Target, the propionate catabolism activator N-terminal domain-containing protein from Streptococcus sobrinus: MMPTVKVLGIAPYRELQQSMSEVSKQFPDIEIDTCLANLDSAKEIVKSVSPHQYDAILSRGGTADLIKDMINIPVIDVSISL

Starting binder, an antibody Fv with a heavy-chain and a light-chain variable domain: VH: EVQLVESGGVLVKPGGSLKLSCAASGFKLIFYDMSWVRQTPEKRLEWVATISRDGSETYYTDDVKGRFTVSRDNARNNLFLQMSHLRSEDTGIYYCSRLQFPNVFGFWGRGTTLTVSS VL: DIQMTQSPTSLSVSVGETVTITCRISENIENALAWYQQKEGKSPQLLVYAASFLKDGVPSRFSGSGSGTQYSLKINSLQSEDFGNYYCQHYYDFPLTFGGGTKVEIK

Backbone model:
Amino acid sequence: MMPTVKVLGIAPYRELQQSMSEVSKQFPDIEIDTCLANLDSAKEIVKSVSPHQYDAILSRGGTADLIKDMINIPVIDVSISL
Amino acid sequence: EVQLVESGGVLVKPGGSLKLSCAASGFKLIFYDMSWVRQTPEKRLEWVATISRDGSETYYTDDVKGRFTVSRDNARNNLFLQMSHLRSEDTGIYYCSRLQFPNVFGFWGRGTTLTVSS
Amino acid sequence: DIQMTQSPTSLSVSVGETVTITCRISENIENALAWYQQKEGKSPQLLVYAASFLKDGVPSRFSGSGSGTQYSLKINSLQSEDFGNYYCQHYYDFPLTFGGGTKVEIK
């Protein structure tokens, strides 16, 4: 059995949030929870992330750059992934 | 559609034991931390227990430590609460809840009623 | 333990009025606060998390605010379907605890 992967998607705008949700449906062993947040609001949200809840965080551009140093969980910038 | 259906609540005498079940559908349980939350007859909400996605970590409110055990069967999409040494103060509606980021009770079942009375 | 004091205990209001419910916390919980609504005969439902973020599908007349040790839930232009009980909850540390609830009654 392939391992399951739980992802938190922090989308700075609604269209990206919807895209993350739709991509999640294509991969049965991946689950993406999404929230709408950018910059300062994204920083506030990631303070609450615990290491056992998520295997990775998916975000974009400047938001991804800001939060990378705040957590021990990998942050994946969607501008360099599908 | 996400659904959580609790079962097993009945009338039990003090000191008794009971196992509650929660059947999950519309999502895979293995992706989510899960909790039990109870509501007293006075309408107070009390968190009871939390279990991590893989079952490796469990957390309990102090009132139930040593008496209640939360467990999960991810292959069958079921959550359980084994209760022993029941007291009248355990009376209430027991909800299972799927935790949502950042650690909030995002989805709730319909509840099952436990009454502990002589 | 983190203590939560929710006020008021009850409100009687008319449709169209603005309601504010307050939750005071015994220590700084760094916005780790949620609000729930429970309509008569139903299970609780999440409205707000992280003090000010609305759950998807929650009407925009609901808003959360506050920081540190004091937080508020505001209902602008209250509707008849907003009748029920409201609870704050912190998730800063275990044990997770709820406020005592606020009953909102529609005149």
């Amino acid at each position: 059995m392939m391992p399951t992967v739980k992802v938190l998607g922090i989308a700075p705008y609604r269209e990206l949030q919807q895209s993350m949700s739709e991509v999640s449906k294509q991969f049965p062993d991946i689950e993406i929870d999404t929230c709408l947040a950018n910059l300062d609001s994204a920083k506030e949200i990631v303070k609450s992330v615990s290491p056992h809840q998520y295997d990775a965080i998916l975000s974009r551009g400047g938001t991804a750059d800001l939060i990378k140093d705040m957590i021990n969980i990998p942050v994946i910038d969607v501008s360099i992934s599908l | 559609e996400v659904q959580l259906v609790e079962s097993g609540g009945v009338l039990v005498k003090p000191g008794g034991s009971l196992k509650l079940s929660c059947a999950a559908s519309g999502f895979k349980l293995i992706f989510y931390d899960m909790s039990w939350v109870r509501q007293t007859p006075e309408k107070r909400l009390e968190w009871v227990a939390t279990i991590s996605r893989d079952g490796s970590e469990t957390y309990y409110t102090d009132d139930v430590k040593g008496r209640f055990t939360v467990s999960r069967d991810n292959a069958r999409n079921n959550l359980f609460l084994q209760m022993s040494h029941l007291r009248s103060e355990d009376t209430g509606i027991y909800y299972c809840s799927r935790l949502q980021f950042p650690n909030v009770f995002g989805f709730w079942g319909r509840g099952t009623t436990l009454t502990v009375s002589s | 333990d983190i203590q939560m004091t929710q006020s008021p205990t009850s409100l009687s209001v008319s449709v169209g009025e603005t309601v504010t419910i307050t939750c005071r916390i015994s220590e700084n919980i760094e916005n780790a606060l949620a609000w729930y609504q429970q309509k008569e005969g139903k299970s609780p439902q999440l409205l707000v998390y992280a003090a000010s973020f609305l759950k998807d599908g929650v009407p925009s007349r609901f808003s959360g605010s506050g920081s540190g040790t004091q937080y508020s839930l505001k209902i602008n232009s209250l509707q008849s379907e907003d009748f029920g009980n409201y609870y704050c909850q912190h998730y800063y540390d275990f044990p997770l605890t709820f406020g005592g609830g606020t009953k909102v009654e529609i005149k």

Every structure and every outcome below is a computer prediction; nothing here was measured in an assay. Residues are counted sequentially along each chain, not by an antibody numbering scheme.

The site on the target combines an exposed strand edge, nearby loops and a helix. Target V5, K6 and L8 lie in one strand, and I30 to A37 are mostly strand too. The helical part includes S41, E44, I45, K47 and S48, and the loops include P28, D29, V49, S50, Q53, Y54 and D55. The surface is therefore mixed: greasy patches around L8, C35, I45 and V49, acids at D29, E31, D33, E44 and D55, and many backbone groups open to hydrogen bonding.

In the starting model, the first heavy-chain loop (CDR-H1) covers target T4, K6 and the stretch from P28 to D33. CDR-H3 reaches the greasy center, heavy-chain R53 pairs with target D55, and the light chain sits over the helix. Each variant below is compared with the reference, meaning the best design so far.

## Heavy chain, F to L at position 101 with P to S at position 102

Does changing F to L at position 101 and P to S at position 102, both in CDR-H3, hurt the binder's binding? No, it is predicted to help, and by a large margin. F101 spreads over target L8, I45, V49 and Y54. L101 keeps only L8 from that group, but its backbone now hydrogen-bonds to S50 and Y54. P102 leans on target S48, whereas the S102 side chain hydrogen-bonds to S50 and to the backbone of S48. One plausible reason is that smaller side chains let the loop sit closer to the target. The two changes come together, so neither can take the credit alone. Both carry forward into the new reference.

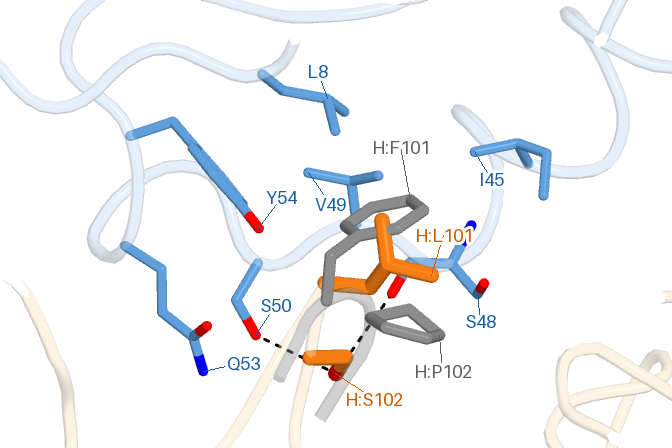
Close-up of heavy-chain F101L and P102S, with the old side chains in gray, the new ones in orange and target residues L8, I45, S48, V49, S50, Q53 and Y54 in blue. Dashes in these pictures mark polar contacts in a single prediction; some don't hold up in repeat predictions, and the text doesn't count them.

## Light chain, Y to M at position 91

Does binding rise after Y to M at position 91, in CDR-L3? No, it is predicted to fall. The direct contact says little about why: Y91 only grazes target S48, and so does M91. The visible differences are in the neighboring heavy-chain loop, where L101 loses its backbone bond to S50 and S102 rearranges its bonds to S48 and Q53. Whether the loss of the aromatic ring causes this is unclear. The reference keeps Y91.

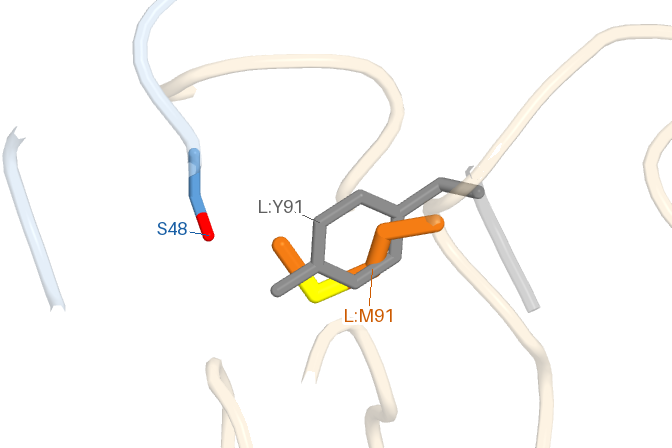
Close-up of light-chain Y91M beside target residue S48.

## Heavy chain, Q to F at position 100

Is the variant with Q to F at position 100, in CDR-H3, worse at binding than the reference? No, it is predicted to be better. Q100 makes only glancing contact with target D33, Q53 and Y54. F100 lies firmly against D33 and C35, while the adjacent L101 gains contact with V49 and light-chain Y49 gains contact with C35. The likely reason is that a large aromatic side chain covers this surface more fully than a polar one. The gain comes even though heavy-chain D33 loses its hydrogen bond to target H52. F100 joins the reference.

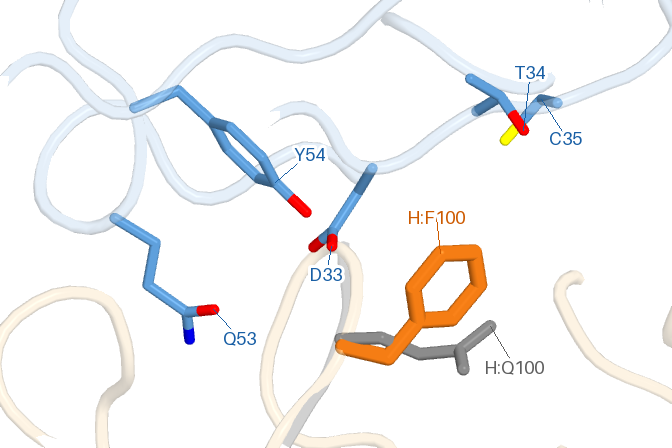
Close-up of heavy-chain Q100F with target residues D33, T34, C35, Q53 and Y54.

## Heavy chain, I to L at position 30

Would I to L at position 30, in CDR-H1, strengthen how the binder grips the target? No, binding is predicted to stay roughly where it was. Both side chains rest against target T4, and they are alike in size and greasiness, which probably explains the result. Heavy-chain R53 loses its contact with Q53, at no evident cost. I30 stays in the reference.

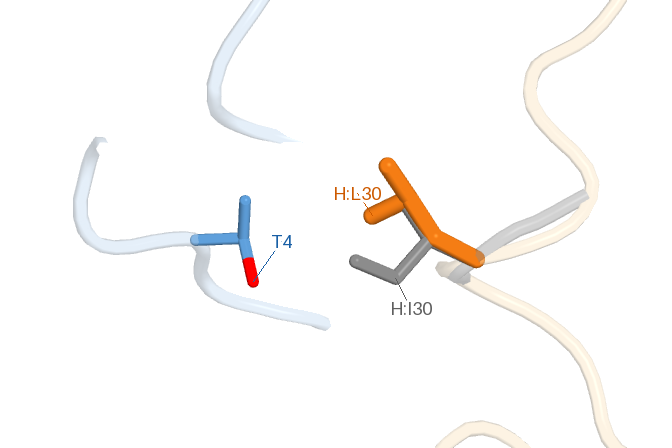
Close-up of heavy-chain I30L with target residue T4.

## Heavy chain, F to Y at position 31

Does F to Y at position 31, in CDR-H1, hurt binding? No, binding is predicted to be essentially unchanged. F31 is a broad anchor, touching target T4, V5, K6, D29, I30 and E31. Y31 keeps all of that and adds side-chain hydrogen bonds to the backbone of P28 and D29. Meanwhile, light-chain D56 loses its salt bridge with target R14. Perhaps the aromatic ring already does most of the work here, so the extra hydroxyl adds little. The reference keeps F31.

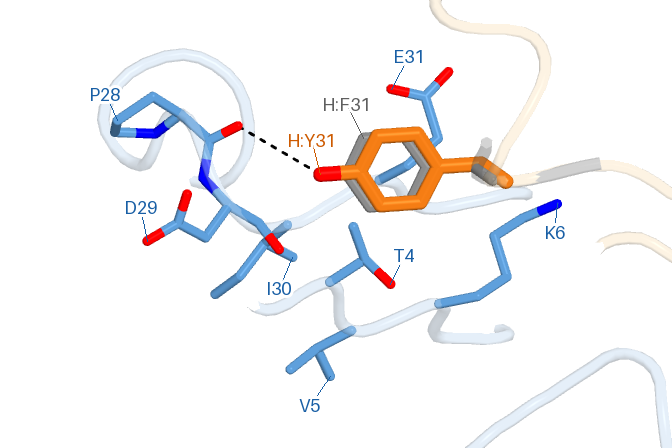
Close-up of heavy-chain F31Y with target residues T4, V5, K6, P28, D29, I30 and E31.

## Heavy chain, F to Y at position 31 with Y to D at position 32

Does binding rise when F to Y at position 31 is joined by Y to D at position 32? No, it is predicted to fall. Since Y31 alone leaves binding about level, suspicion falls on D32, at least in the presence of Y31. Y32 lies against target K6 and E31 and hydrogen-bonds to E31 and D33. D32 gains a salt bridge with K6 but gives up those contacts and brings its negative charge close to target D33. Repulsion between the two acids is a likely part of the cost. Neither change is kept.

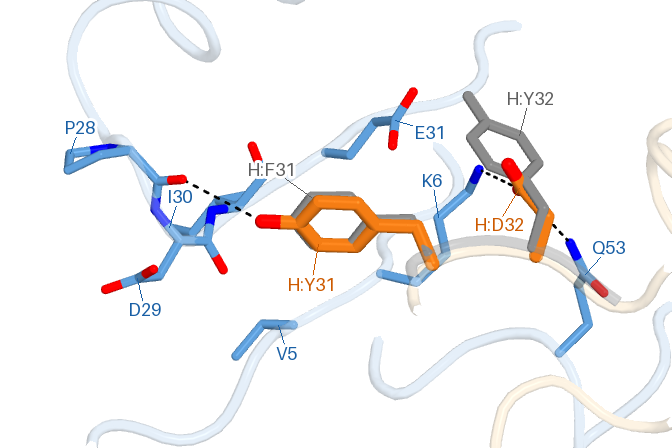
Close-up of heavy-chain F31Y and Y32D with target residues V5, K6, P28, D29, I30, E31 and Q53.

## Heavy chain, L to M at position 101

Is the variant with L to M at position 101 worse than the reference? No, the two are predicted to be comparable. L101 sits against target L8, I45 and V49. M101 exchanges L8 for C35 and keeps both backbone hydrogen bonds, to S50 and Y54. Methionine is also greasy and uncharged, so it probably suits this pocket about as well, even though F100 and light-chain Y49 lose their contacts with C35. L101 remains.

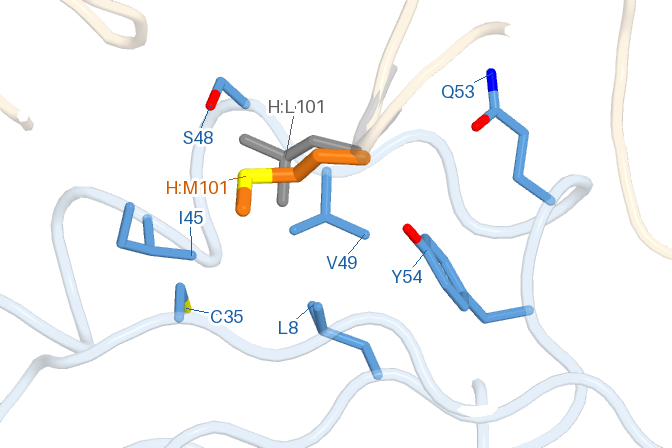
Close-up of heavy-chain L101M with target residues L8, C35, I45, S48, V49, Q53 and Y54.

## Heavy chain, I to T at position 30

Would I to T at position 30 strengthen the grip? No, binding is again predicted to hold about level. T30 is smaller and more polar than I30, and its contact with target T4 shrinks to a light brush. That this costs nothing noticeable suggests the T4 contact contributes little, in keeping with the result for leucine. I30 stays.

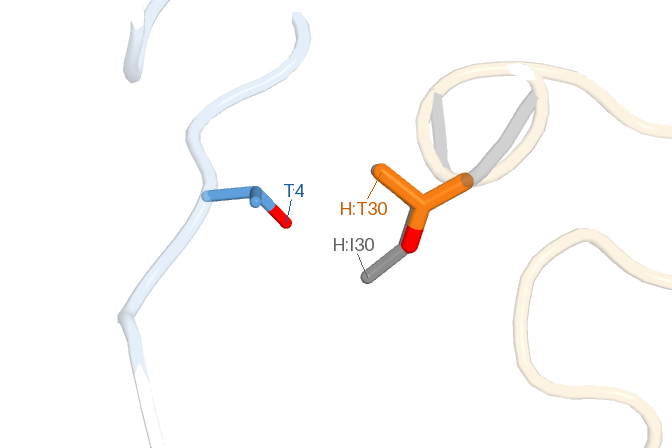
Close-up of heavy-chain I30T with target residue T4.

## Light chain, F to I at position 53

Does F to I at position 53, in CDR-L2, hurt binding? No, the prediction is essentially unchanged. F53 covers target S41, E44 and I45, and I53 still covers S41 and I45. Light-chain D56 loses its salt bridge with R14, while Y91 settles against S48. A smaller greasy side chain seems to be enough at this edge. F53 stays in the reference.

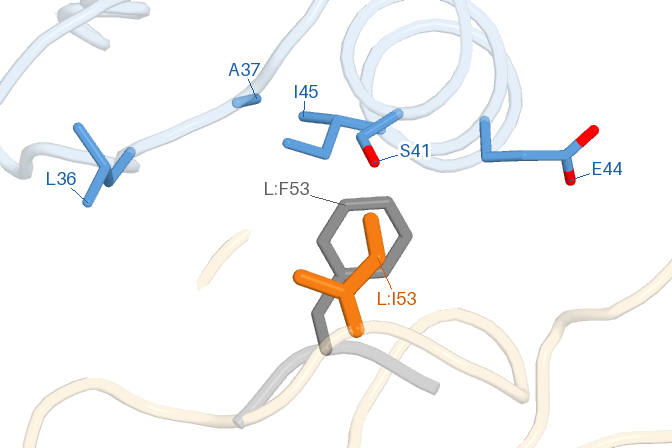
Close-up of light-chain F53I with target residues L36, A37, S41, E44 and I45.

## Heavy chain, D to T at position 33 with L to R at position 101

Does binding rise after D to T at position 33 and L to R at position 101? No, it is predicted to fall dramatically. In the reference, heavy-chain D33 rests against target Q53, and L101 fills the greasy patch at L8, I45 and V49. The variant yields no reliable model of the complex, so its new contacts cannot be read. A charged arginine is a poor match for a greasy patch, but this pair cannot show which change does the damage. Both are dropped.

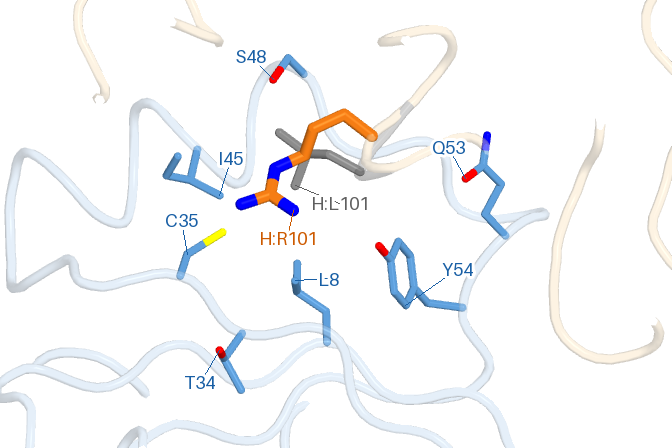
Close-up of heavy-chain L101R, with the variant laid onto the earlier design's pose, and target residues L8, T34, C35, I45, S48, Q53 and Y54.

## Light chain, A to W at position 50

Is the variant with A to W at position 50, in CDR-L2, worse than the reference? Yes, it is predicted to be worse. A50 only skims target I45 and S48, whereas W50 lies against E44, K47 and S48 and hydrogen-bonds to E44. Yet N31 on the same chain loses its bond to E44, Y49 loses I45, and heavy-chain F100 loses C35. Tryptophan's bulk probably displaces its neighbors, so new contacts come at the expense of old ones. A50 stays.

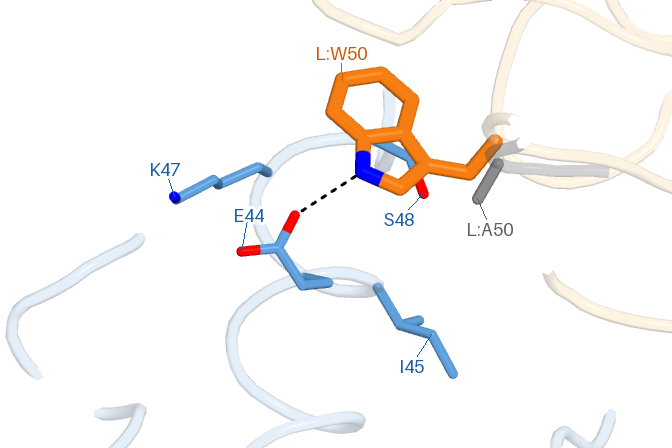
Close-up of light-chain A50W with target residues E44, I45, K47 and S48.

## Light chain, N to R at position 31

Would N to R at position 31, in CDR-L1, strengthen the grip? No, binding is predicted to stay about where it was. N31 hydrogen-bonds to target E44, and R31 forms a salt bridge with the same residue. Opposite charges suit each other, but the new pairing perhaps gains little over the bond it replaces. The reference keeps N31.

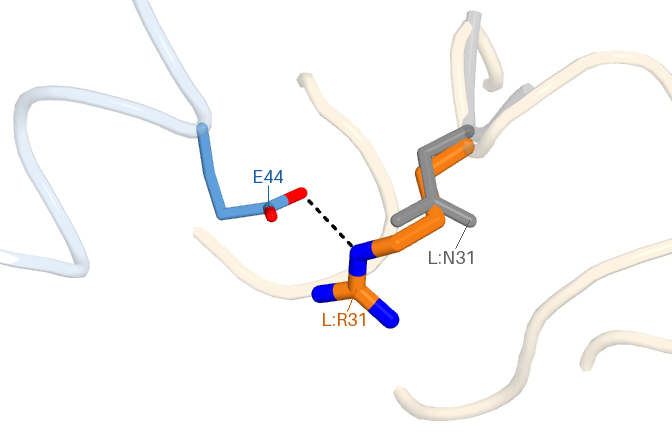
Close-up of light-chain N31R with target residue E44.

## Heavy chain, K to R at position 28

Does K to R at position 28, in CDR-H1, hurt binding? No, it is predicted to make essentially no difference. Both side chains hydrogen-bond to the backbone of target P28, and R28 adds a salt bridge with D29. The positive charge is the same in both, which may be why the outcome is too. K28 stays.

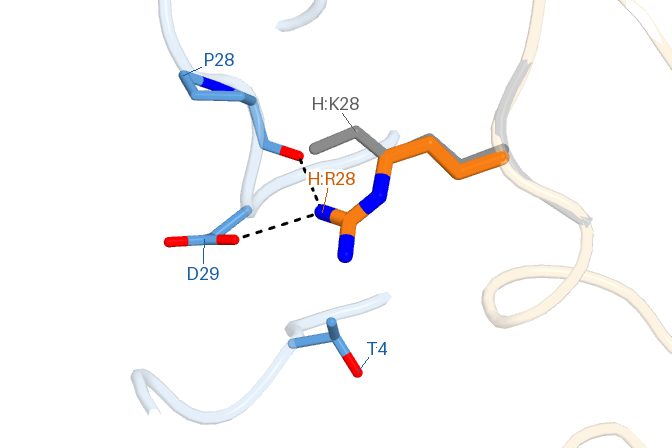
Close-up of heavy-chain K28R with target residues T4, P28 and D29.

## Light chain, A to K at position 32

Does binding rise after A to K at position 32, in CDR-L1? Yes, it is predicted to rise. A32 has no lasting contact with the target, and K32 only skims K47 and S48, so its own contacts don't explain the gain. Nearby, L101 and light-chain Y91 both engage S48 more closely, and S102 settles against S50, but the link to lysine is uncertain. K32 enters the reference.

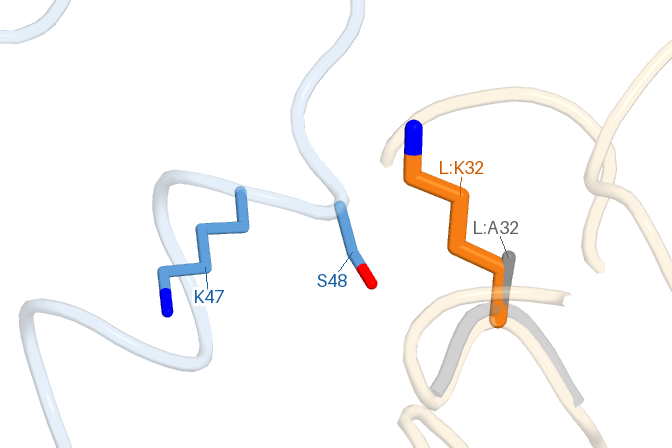
Close-up of light-chain A32K with target residues K47 and S48.

## Heavy chain, L to R at position 101

Is the variant with L to R at position 101, now on its own, worse than the reference? Yes, far worse by prediction. L101 sits against target L8 and S48. R101 instead forms a salt bridge with D33 and bonds to the backbone of T34, but the whole binder shifts, and F100 and Y32 both lose contacts with D33. A long, charged side chain probably cannot replace a compact greasy one here. Arginine alone is therefore enough to cause a large predicted loss, though the role of threonine at position 33 stays unknown. L101 is retained.

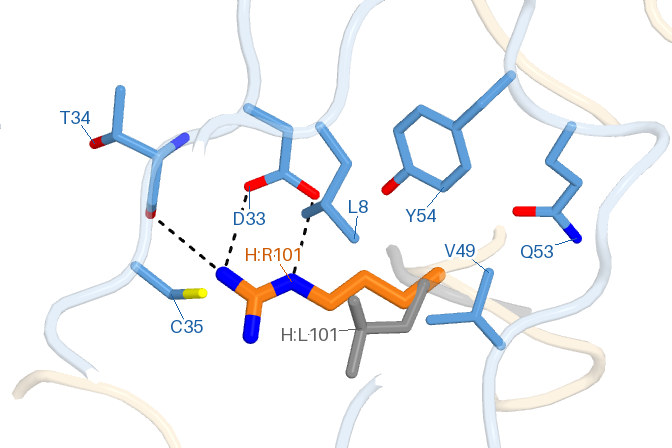
Close-up of heavy-chain L101R with target residues L8, D33, T34, C35, V49, Q53 and Y54.

## Heavy chain, L to I at position 101 with light chain, F to V at position 53

Would L to I at heavy-chain position 101, together with F to V at light-chain position 53, strengthen binding? No, it is predicted to stay roughly level. I101 holds L8 and S48, adds V49 and keeps both backbone bonds. V53 keeps S41 and I45 but releases E44. Both replacements remain greasy, which likely preserves the fit, although a small gain at one position could hide a small loss at the other. Neither is adopted.

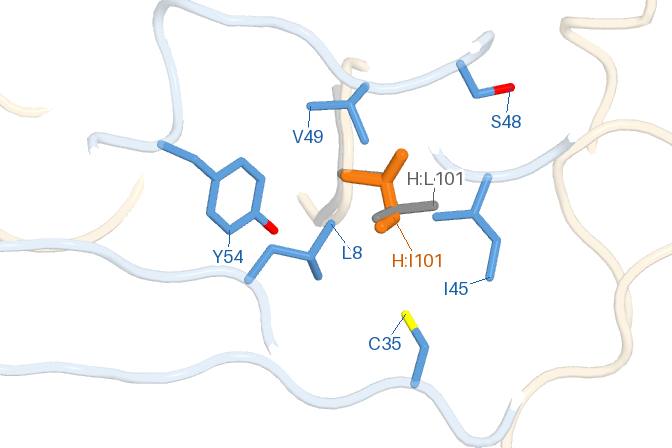
Close-up of heavy-chain L101I with target residues L8, C35, I45, S48, V49 and Y54.

## The design that stands at the end

The best design carries heavy-chain Q100F, F101L and P102S and light-chain A32K, and it is predicted to bind far better than the start: VH: EVQLVESGGVLVKPGGSLKLSCAASGFKLIFYDMSWVRQTPEKRLEWVATISRDGSETYYTDDVKGRFTVSRDNARNNLFLQMSHLRSEDTGIYYCSRLFLSNVFGFWGRGTTLTVSS VL: DIQMTQSPTSLSVSVGETVTITCRISENIENKLAWYQQKEGKSPQLLVYAASFLKDGVPSRFSGSGSGTQYSLKINSLQSEDFGNYYCQHYYDFPLTFGGGTKVEIK

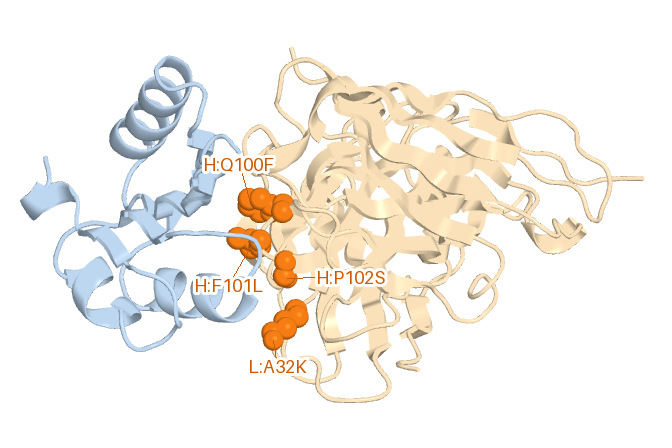
The whole final complex, with the target in pale blue, the binder in pale orange and the side chains that differ from the start as orange spheres.

## What this target wants from a binder

The predictions favor a greasy, uncharged center in CDR-H3. At heavy-chain position 100, an aromatic side chain against target D33 and C35 beats a polar one. At position 101, leucine, methionine and probably isoleucine serve alike, while arginine should be avoided. Serine at position 102 looks favorable, but it was tested only alongside the change at 101.

In CDR-H1, position 31 suits an aromatic ring, and position 32 is best left as tyrosine, since an acid there faces target D33. Position 28 accepts either lysine or arginine, and position 30 is forgiving.

On the light chain, position 31 needs a partner for target E44, either polar or positively charged. Position 53 tolerates greasy side chains of several sizes, position 50 should stay small, and tyrosine is preferred to methionine at 91. Lysine at position 32 is favored, for reasons the contacts leave open. The broader lesson is that a new contact helps only if the contacts around it survive.